The target is a DUF3006 domain-containing protein from Bacillota.

Target sequence: MHTGIIDRFENRFAIIEYKDGSTKVMKKTRLPSDAQIGDQLFFHDDHSITIDTMGTAQLKKEIDTLADDLFEE

Starting nanobody, numbered sequentially along the chain: QVQLVESGGGLVQAGGSLRLSCAASGSTFNIRMMGWYRQAPGKERELVAAIFLYGGTRYADSVKGRFTISRDNAKNTVYLQMNSLKPEDTAVYYCNFLKRVGYYAPPNYVNYWGKGTPVTVSS

Backbone model:
């Protein structure tokens, strides 16, 4: 099992970034139907793909912190 | 490496509108924020608008309700729609992308900047 992040969608494809900085292109139909840009994914040994809910929540927290830091009042 | 090129600046009368575009080339993976800064003569550069990885947007108080940031689905182009322009909006506008480096806490980011596009709002 390893992890990646949905970087973007292009037409019927998703571009996935792995922790080592490499990317892979795959069909959107391979992803959970509710997957969104920025979601972290688990790639299981049986070739199934699921959303890493805790990792995705941590990334959202990073983004919220970044936004608050950039736009401090 | 990302290269950013702005366009859409120019001279406009107060109350008018302009749409700025920022075209990105090169690898854009791991980008956390895409935004616009501006710098007026004699002033410090200020962050005006940003769009974040999940599509959330933030704006400086001075432009809220007048400016709108957006991006295309491929994240290649970022737009700034500027409405109800005021002379105080006169500045050079810079496109900025913020890329996450590494996976260790705390997060480290690298800035990418365009060359800037001048906007002049006449009274």
């Amino acid at each position: 099992m390893h992890t990646g992040i949905i970087d973007r969608f292009e037409n019927r494809f998703a571009i996935i970034e792995y922790k080592d900085g490499s990317t892979k292109v795959m069909k959107k139909t391979r992803l959970p139907s509710d997957a969104q840009i920025g979601d972290q994914l688990f790639f299981h040994d049986d070739h199934s793909i699921t959303i890493d809910t805790m990792g995705t929540a941590q990334l959202k927290k990073e983004i919220d912190t970044l936004a608050d830091d950039l736009f401090e009042e | 490496q990302v290269q950013l090129v702005e366009s859409g600046g120019g001279l406009v009368q107060a109350g008018g509108s302009l749409r700025l575009s920022c075209a990105a080339s090169g690898s854009t993976f791991n980008i956390r924020m895409m935004g616009w800064y501006r710098q007026a003569p004699g002033k410090e550069r200020e962050l005006v608008a940003a769009i974040f990885l999940y599509g959330g947007t933030r704006y400086a108080d001075s432009v809220k309700g007048r400016f709108t940031i957006s991006r295309d689905n491929a994240k290649n182009t970022v737009y700034l729609q500027m409405n109800s322009l005021k002379p105080e909006d006169t500045a050079v506008y810079y496109c900025n992308f913020l890329k996450r480096v590494g996976y260790y806490a705390p997060p480290n980011y690298v800035n990418y900047w365009g060359k800037g596009t001048p906007v002049t709002v006449s009274s």

Every structure and binding outcome here was predicted by computation, and none was measured.

## Design 1: Tyr59Asp and Pro107Gly

In the binder, Tyr59 of CDR2 grazed the target's Phe71, and Pro107 of CDR3 rested against its Glu62. By the model's reckoning, the variant with Tyr59Asp and Pro107Gly bound about as well as the running best, the starting nanobody, which stayed in place.

Asp59 still grazed Phe71, while Gly107 made no stable contact. The binder's Tyr103 and Tyr104 picked up contacts with the target's Ile5, Gln40 and Lys19, perhaps offsetting a small loss.

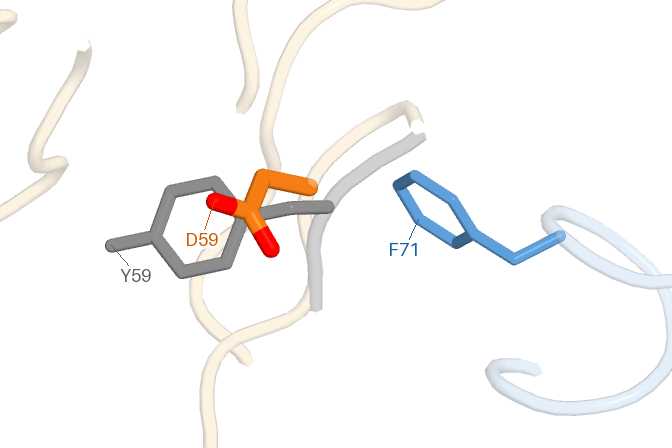
Tyr59Asp beside the target's Phe71, with the old side chain in gray, the new one in orange and target residues in blue. Throughout, dashed lines are the polar contacts of just the one model drawn; the text goes by what most predictions agree on, which may be fewer bonds.

## Design 2: Arg58Lys

The binder's Arg58, in CDR2, lay against the target's helical Ala67 and Phe71 and formed a salt bridge with Asp68. Once Arg58Lys was in the sequence, predicted affinity was essentially unchanged, and the mutation was not kept.

Lysine preserved all these interactions. It too has a greasy stem and a positive tip, which probably made it an adequate substitute.

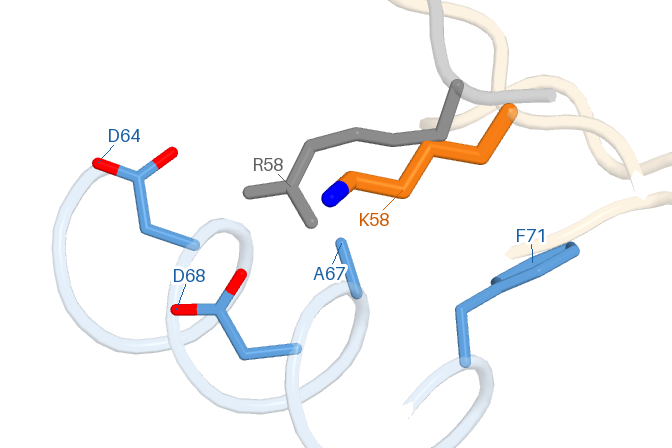
Arg58Lys with the target's Asp64, Ala67, Asp68 and Phe71.

## Design 3: Phe52Tyr

Phe52, in the binder's CDR2, sat on a hydrophobic stretch of target helix: Ile63, Leu66, Ala67 and Leu70. The computed verdict on Phe52Tyr was that binding worsened, so phenylalanine stayed.

The model could not place this binder with confidence, leaving no contacts to inspect. Burying a hydroxyl among nonpolar side chains without a hydrogen-bond partner is costly, and that may have been the problem.

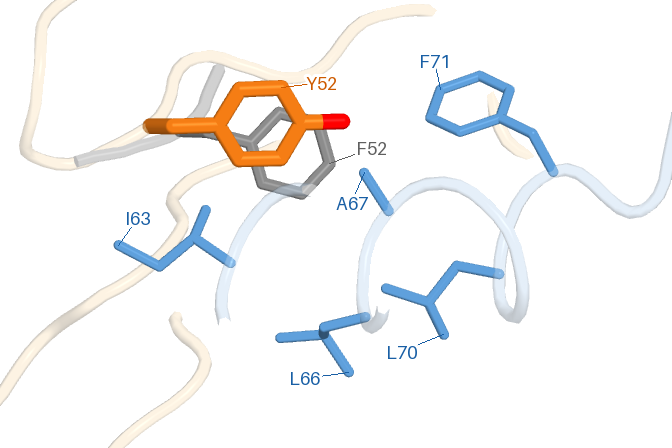
Phe52Tyr with the target's Ile63, Leu66, Ala67, Leu70 and Phe71.

## Design 4: Asn30Phe and Tyr109Asp

The binder's Asn30, in CDR1, touched the target's Glu17, while Tyr109, in CDR3, hydrogen-bonded to Glu62 and leaned on Leu66. Carrying Asn30Phe and Tyr109Asp, the binder roughly matched the running best in predicted binding, and neither mutation was retained.

Phe30 only brushed the target's Asp7, and Asp109 had no lasting contact. Tyr109's interactions thus looked dispensable here, although new contacts from the binder's Tyr103 and Tyr104 may have compensated.

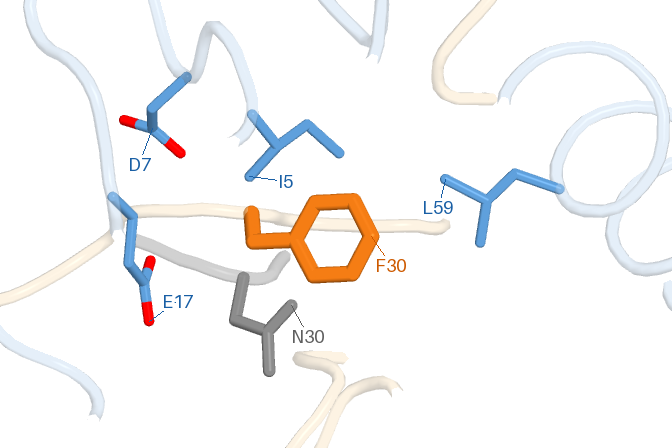
Asn30Phe with the target's Ile5, Asp7, Glu17 and Leu59.

## Design 5: Arg58Phe

This design put an aromatic ring in place of the binder's Arg58, the partner of the target's Ala67, Asp68 and Phe71. In silico, Arg58Phe lowered affinity, and it was dropped.

Phe58 touched only Phe71, and the binder's Ala50 lost its own contact with that residue. Since lysine had been tolerated, losing the positive charge opposite Asp68 was a likely cause.

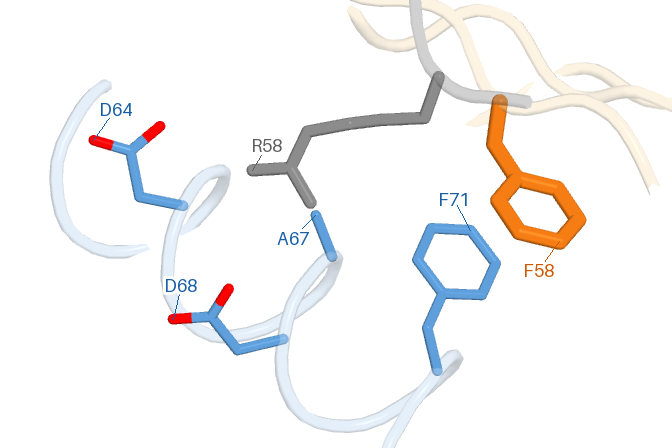
Arg58Phe with the target's Asp64, Ala67, Asp68 and Phe71.

## Design 6: Phe29Asn and Tyr54Phe

The binder's Phe29, in CDR1, rested on the target's Glu17. Tyr54, in CDR2, nestled against Gly38, Leu59, Lys60 and Ile63 and hydrogen-bonded to the backbone of Gly38 and Thr56. Phe29Asn and Tyr54Phe, applied together, yielded a much tighter predicted binder, which became the running best.

Asn29 touched the target's Thr23. Phe54 gave up the hydrogen bonds but kept the packing and extended it to Thr56, while the binder's Tyr103 gained hydrogen bonds to the backbone of Lys19 and Gly21. The site around Phe54 may suit a purely nonpolar ring, but neither mutation could be credited alone.

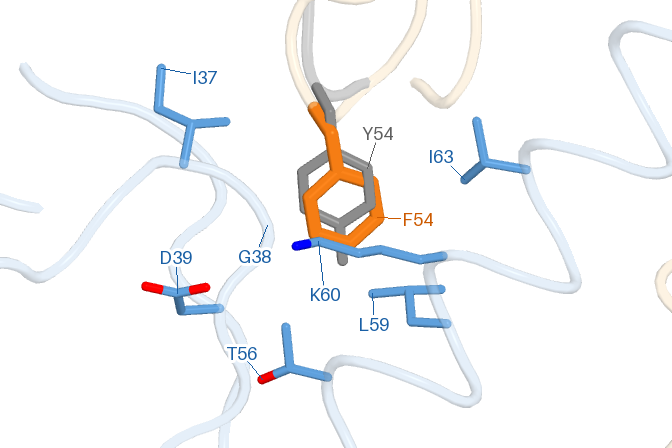
Tyr54Phe with the target's Gly38, Thr56, Leu59, Lys60 and Ile63.

## Design 7: Asn29Tyr and Ala50Trp

The binder's new Asn29 touched the target's Thr23, and its small Ala50, in CDR2, met Phe71. By the model's reckoning, the variant with Asn29Tyr and Ala50Trp was a far weaker binder than the running best, and it was discarded.

No reliable binding arrangement emerged. Tryptophan may have been too bulky for the space beside Phe71, though Tyr29 could also have contributed.

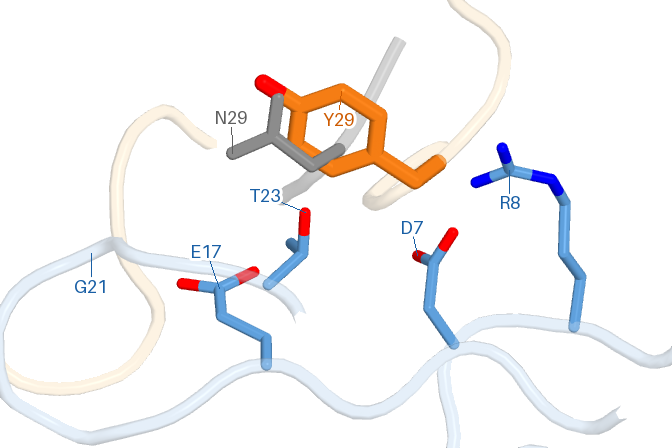
Asn29Tyr with the target's Asp7, Arg8, Glu17, Gly21 and Thr23.

## Design 8: Tyr103Asp

Tyr103, in the binder's CDR3, lay along the target's Lys19 and Asp20 and hydrogen-bonded to the backbone of Tyr18, Lys19 and Gly21. Once Tyr103Asp was in the sequence, predicted affinity was lower, so tyrosine remained.

Asp103 held no consistent contact, and the binder's Asn29 and Asn30 lost contacts too. Aspartate was probably too short to replace the ring, and its charge may have been unwelcome near the target's Asp20.

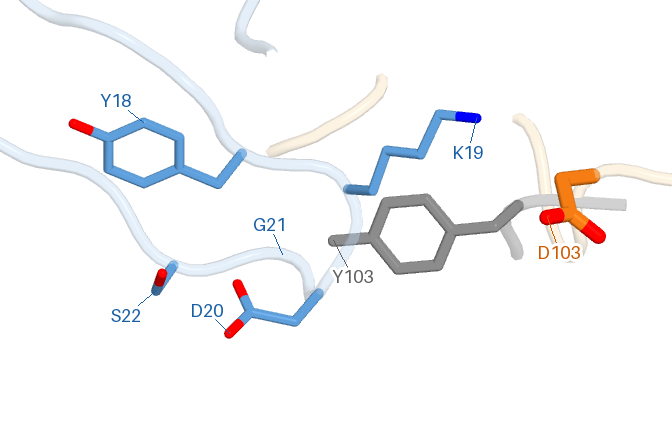
Tyr103Asp with the target's Tyr18, Lys19, Asp20, Gly21 and Ser22.

## Design 9: Phe54Pro

The binder's Phe54 occupied the site lined by the target's Gly38, Thr56, Leu59, Lys60 and Ile63. With Phe54Pro, the computed verdict was weaker binding, and the running best stood.

Proline kept Gly38, Leu59 and Ile63 but no longer reached Thr56 or Lys60, and the binder's neighboring Leu53 lost Gly38. The smaller ring probably underfilled the site, and its rigid backbone may have reshaped the loop.

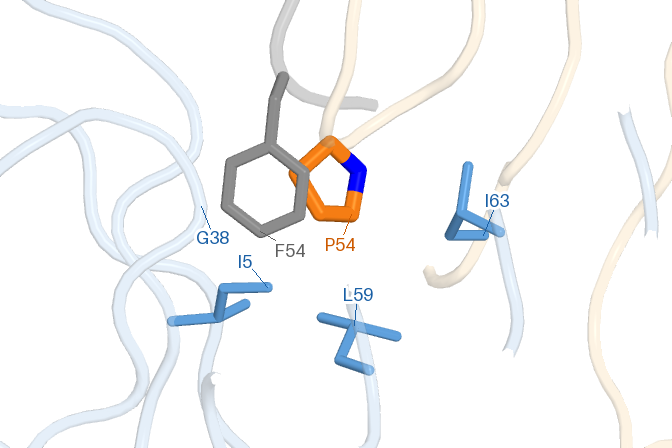
Phe54Pro, with the old binder laid onto the new pose, near the target's Ile5, Gly38, Leu59 and Ile63.

## Design 10: Ala50Met

The binder's Ala50, whose only partner was the target's Phe71, became a long, flexible methionine. Carrying Ala50Met, the binder fell far short of the running best in predicted binding, and alanine was kept.

Met50 still touched only Phe71. The target's Leu66 traded its contact with the binder's Phe52 for one with Met33, and CDR1 lost contacts. Together with the tryptophan design, this suggested that extra bulk at position 50 disturbs how the binder sits on the helix.

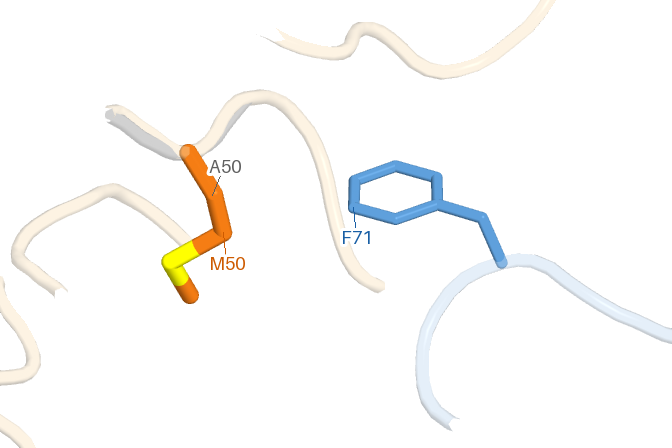
Ala50Met, with the old binder laid onto the new pose, beside the target's Phe71.

## Design 11: Arg58Phe and Tyr109Val

The binder's Arg58 engaged the target's Ala67, Asp68 and Phe71, and Tyr109 engaged Glu62 and Leu66. In silico, Arg58Phe with Tyr109Val lowered affinity sharply, and both were set aside.

The model found no convincing placement. Arg58Phe had already hurt predicted binding alone, and removing a second hold on the same helix may have compounded the loss, even though an earlier design had managed without Tyr109.

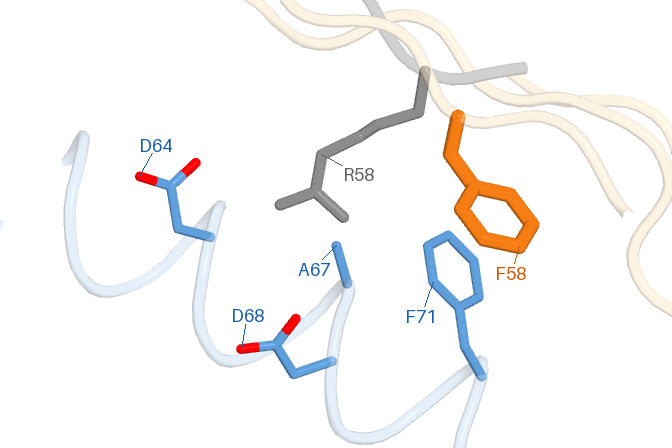
Arg58Phe with the target's Asp64, Ala67, Asp68 and Phe71.

## Design 12: Asn30Gly

The binder's Asn30 touched the target's Glu17 and made a hydrogen bond from its own backbone to Asp7. Asn30Gly, applied to this binder, yielded tighter predicted binding, and the design became the running best.

Gly30 kept the backbone hydrogen bond and lost Glu17, while the binder's Arg100 stopped packing against Glu62. These contacts did not explain the gain. Glycine may simply have let the loop adopt a less strained shape.

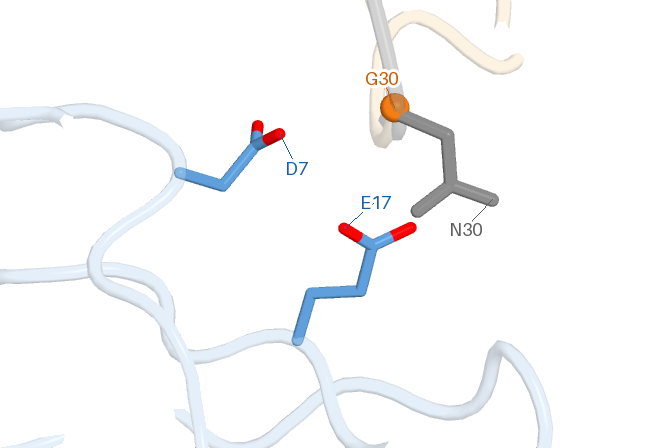
Asn30Gly with the target's Asp7 and Glu17.

## Design 13: Leu53Phe and Arg58Val

In the binder's CDR2, Leu53 fitted against the target's Gly38, Leu59 and Ile63. Arg58 lay on Ala67 and Phe71, now with salt bridges to both Asp68 and Glu73. By the model's reckoning, Leu53Phe with Arg58Val made a much weaker binder than the running best, and neither was carried forward.

Phe53 left Ile63 and reached Ile5, Asp7 and Ile37, while Val58 retained only Phe71. The binder's framework residues Asn73 and Ala74 also lost their backbone hydrogen bonds with the target's Phe9. The lost charge probably mattered, and the larger ring may have pushed the framework away.

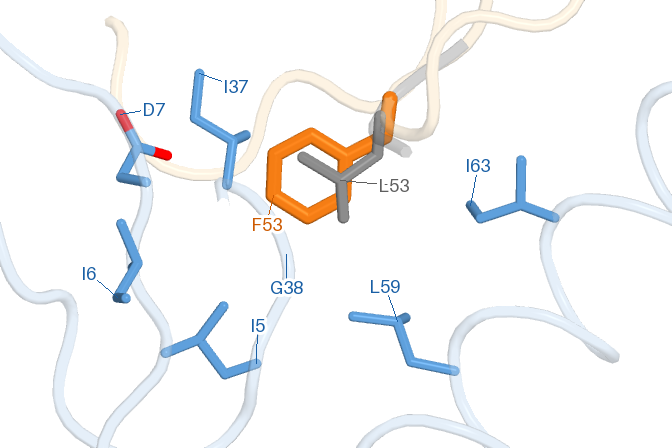
Leu53Phe with the target's Ile5, Asp7, Ile37, Gly38, Leu59 and Ile63.

## Design 14: Arg32Leu and Gly56Asp

The binder's Arg32, in CDR1, touched the target's Ile63 and formed a salt bridge with Glu17. Gly56, in CDR2, had no regular partner. Once Arg32Leu and Gly56Asp were in the sequence, predicted affinity was higher, making this the running best.

Leu32 kept Ile63 without the salt bridge, and Asp56 sat near the target's Asp64, normally an unfavorable pairing. The binder's Leu53 gained Ile37 and Tyr103 gained Ile5, though other contacts, including Phe52 with Leu66, disappeared. Leucine may have suited the hydrophobic surroundings, but the two mutations were not tested separately.

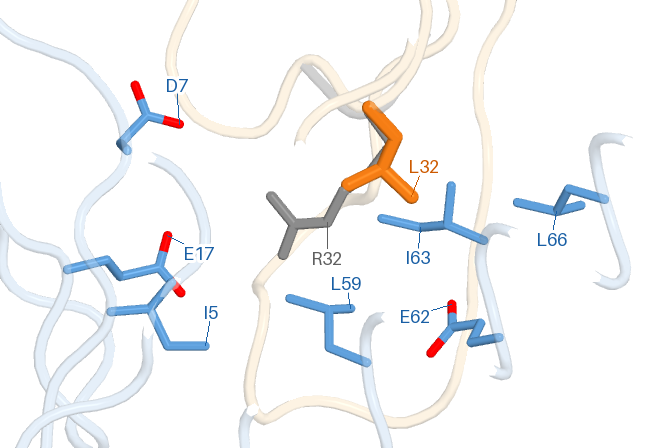
Arg32Leu with the target's Ile5, Glu17, Leu59, Glu62 and Ile63.

## Design 15: Phe52Met and Pro107Gly

The binder's Phe52 now covered the target's Ile63, Ala67 and Leu70, while Pro107 only skimmed Glu62. The computed verdict on Phe52Met with Pro107Gly was that binding worsened, and both were left behind.

Met52 lost Leu70 and Gly107 had no stable contact, although the binder's Met33 gained Leu66, Ala67 and Leu70. Pro107Gly had been tolerated in the first design, so losing the flat ring at position 52 was the likelier cause.

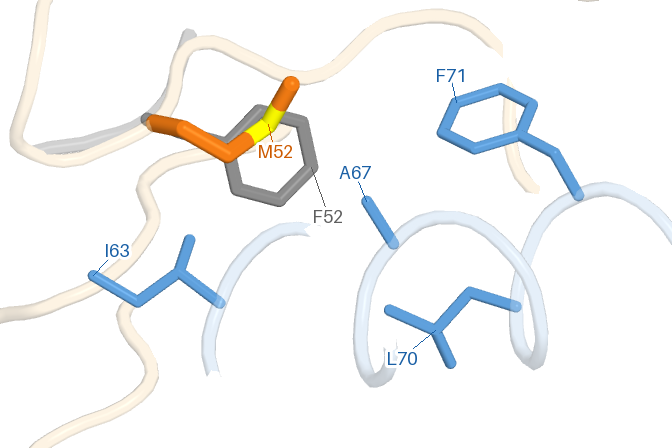
Phe52Met with the target's Ile63, Ala67, Leu70 and Phe71.

## Design 16: Phe54Tyr and Tyr104Leu

The binder's Phe54 still sat between the target's Gly38 and its helix. Tyr104, in CDR3, now spread across Thr3, Gly4, Ile5, Tyr18 and Lys19 and hydrogen-bonded to the Gly4 backbone. Carrying Phe54Tyr and Tyr104Leu, the binder underperformed the running best in predicted binding and was not adopted.

Tyr54 kept the packing and regained a hydrogen bond to the Gly38 backbone, whereas Leu104 had no persistent contact. Losing Tyr104 was the more visible damage, though the restored hydroxyl may also have cost something.

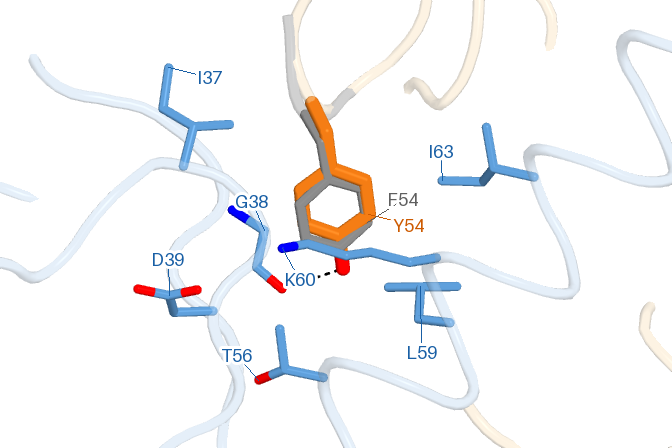
Phe54Tyr with the target's Gly38, Thr56, Leu59, Lys60 and Ile63.

## Design 17: Asn29Ser and Tyr103Leu

The binder's Asn29 now hydrogen-bonded to the target's Arg8 and Glu17. Tyr103 lay against Ile5, Asp7, Glu17 and Leu59, with hydrogen bonds to Asp7 and, through its backbone, Glu17. In silico, Asn29Ser with Tyr103Leu lowered affinity, and the running best was unchanged.

Ser29 kept only the bond to Arg8. Leu103 held Ile5 and Glu17 but shifted toward Tyr18 and Lys19, losing Asp7 and Leu59. Both replacements were smaller and probably lacked the reach of the originals, so either could have been responsible.

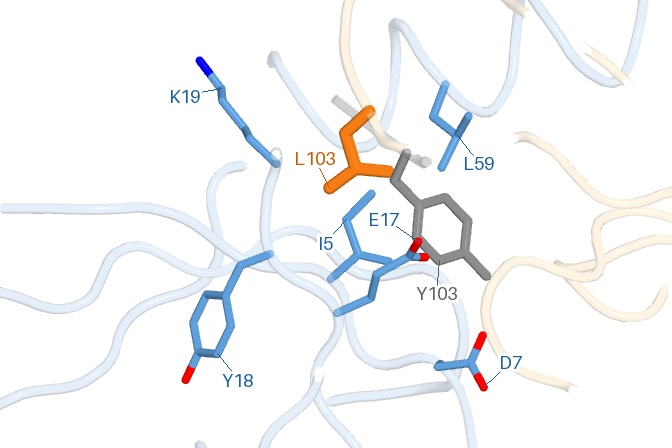
Tyr103Leu with the target's Ile5, Asp7, Glu17, Tyr18, Lys19 and Leu59.

## What the predictions favor

The best design overall was design 14, carrying Phe29Asn, Asn30Gly, Arg32Leu, Tyr54Phe and Gly56Asp. It was predicted to bind far better than the starting nanobody, with a confidently modelled interface.

Final sequence: QVQLVESGGGLVQAGGSLRLSCAASGSTNGILMMGWYRQAPGKERELVAAIFLFGDTRYADSVKGRFTISRDNAKNTVYLQMNSLKPEDTAVYYCNFLKRVGYYAPPNYVNYWGKGTPVTVSS

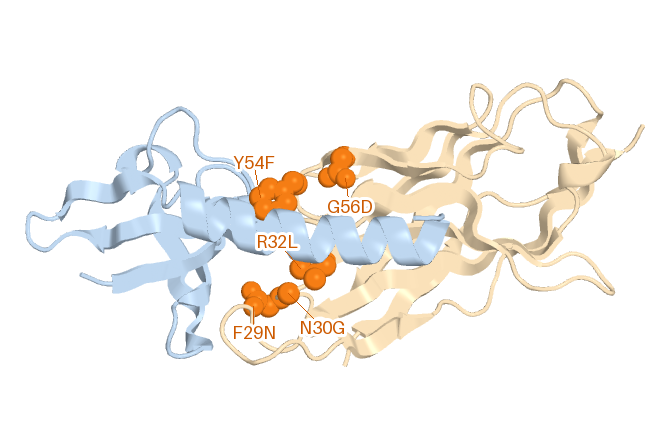
The final complex, with the target in pale blue, the binder in pale orange and side chains that differ from the start as orange spheres.

Along the target's helix, from Thr56 to Phe71, the predictions favor a close nonpolar fit, with phenylalanine at binder positions 52 and 54, supported by Leu32, Leu47 and Leu53. Position 50 should stay small beside the target's Phe71, and position 58 should offer arginine or lysine to its Asp68.

On the target's strands and adjoining loop, they favor tyrosines at binder positions 103 and 104, which combine broad packing with hydrogen bonds. A polar Asn29, a minimal Gly30 and the framework's Asn73 to Lys75 complete the hold around the target's Asp7 to Phe9 and Glu17.

The predictions argue against bulk at binder position 50, a hydroxyl at 52, proline at 54, an uncharged residue at 58 and shrinking either tyrosine at 103 or 104.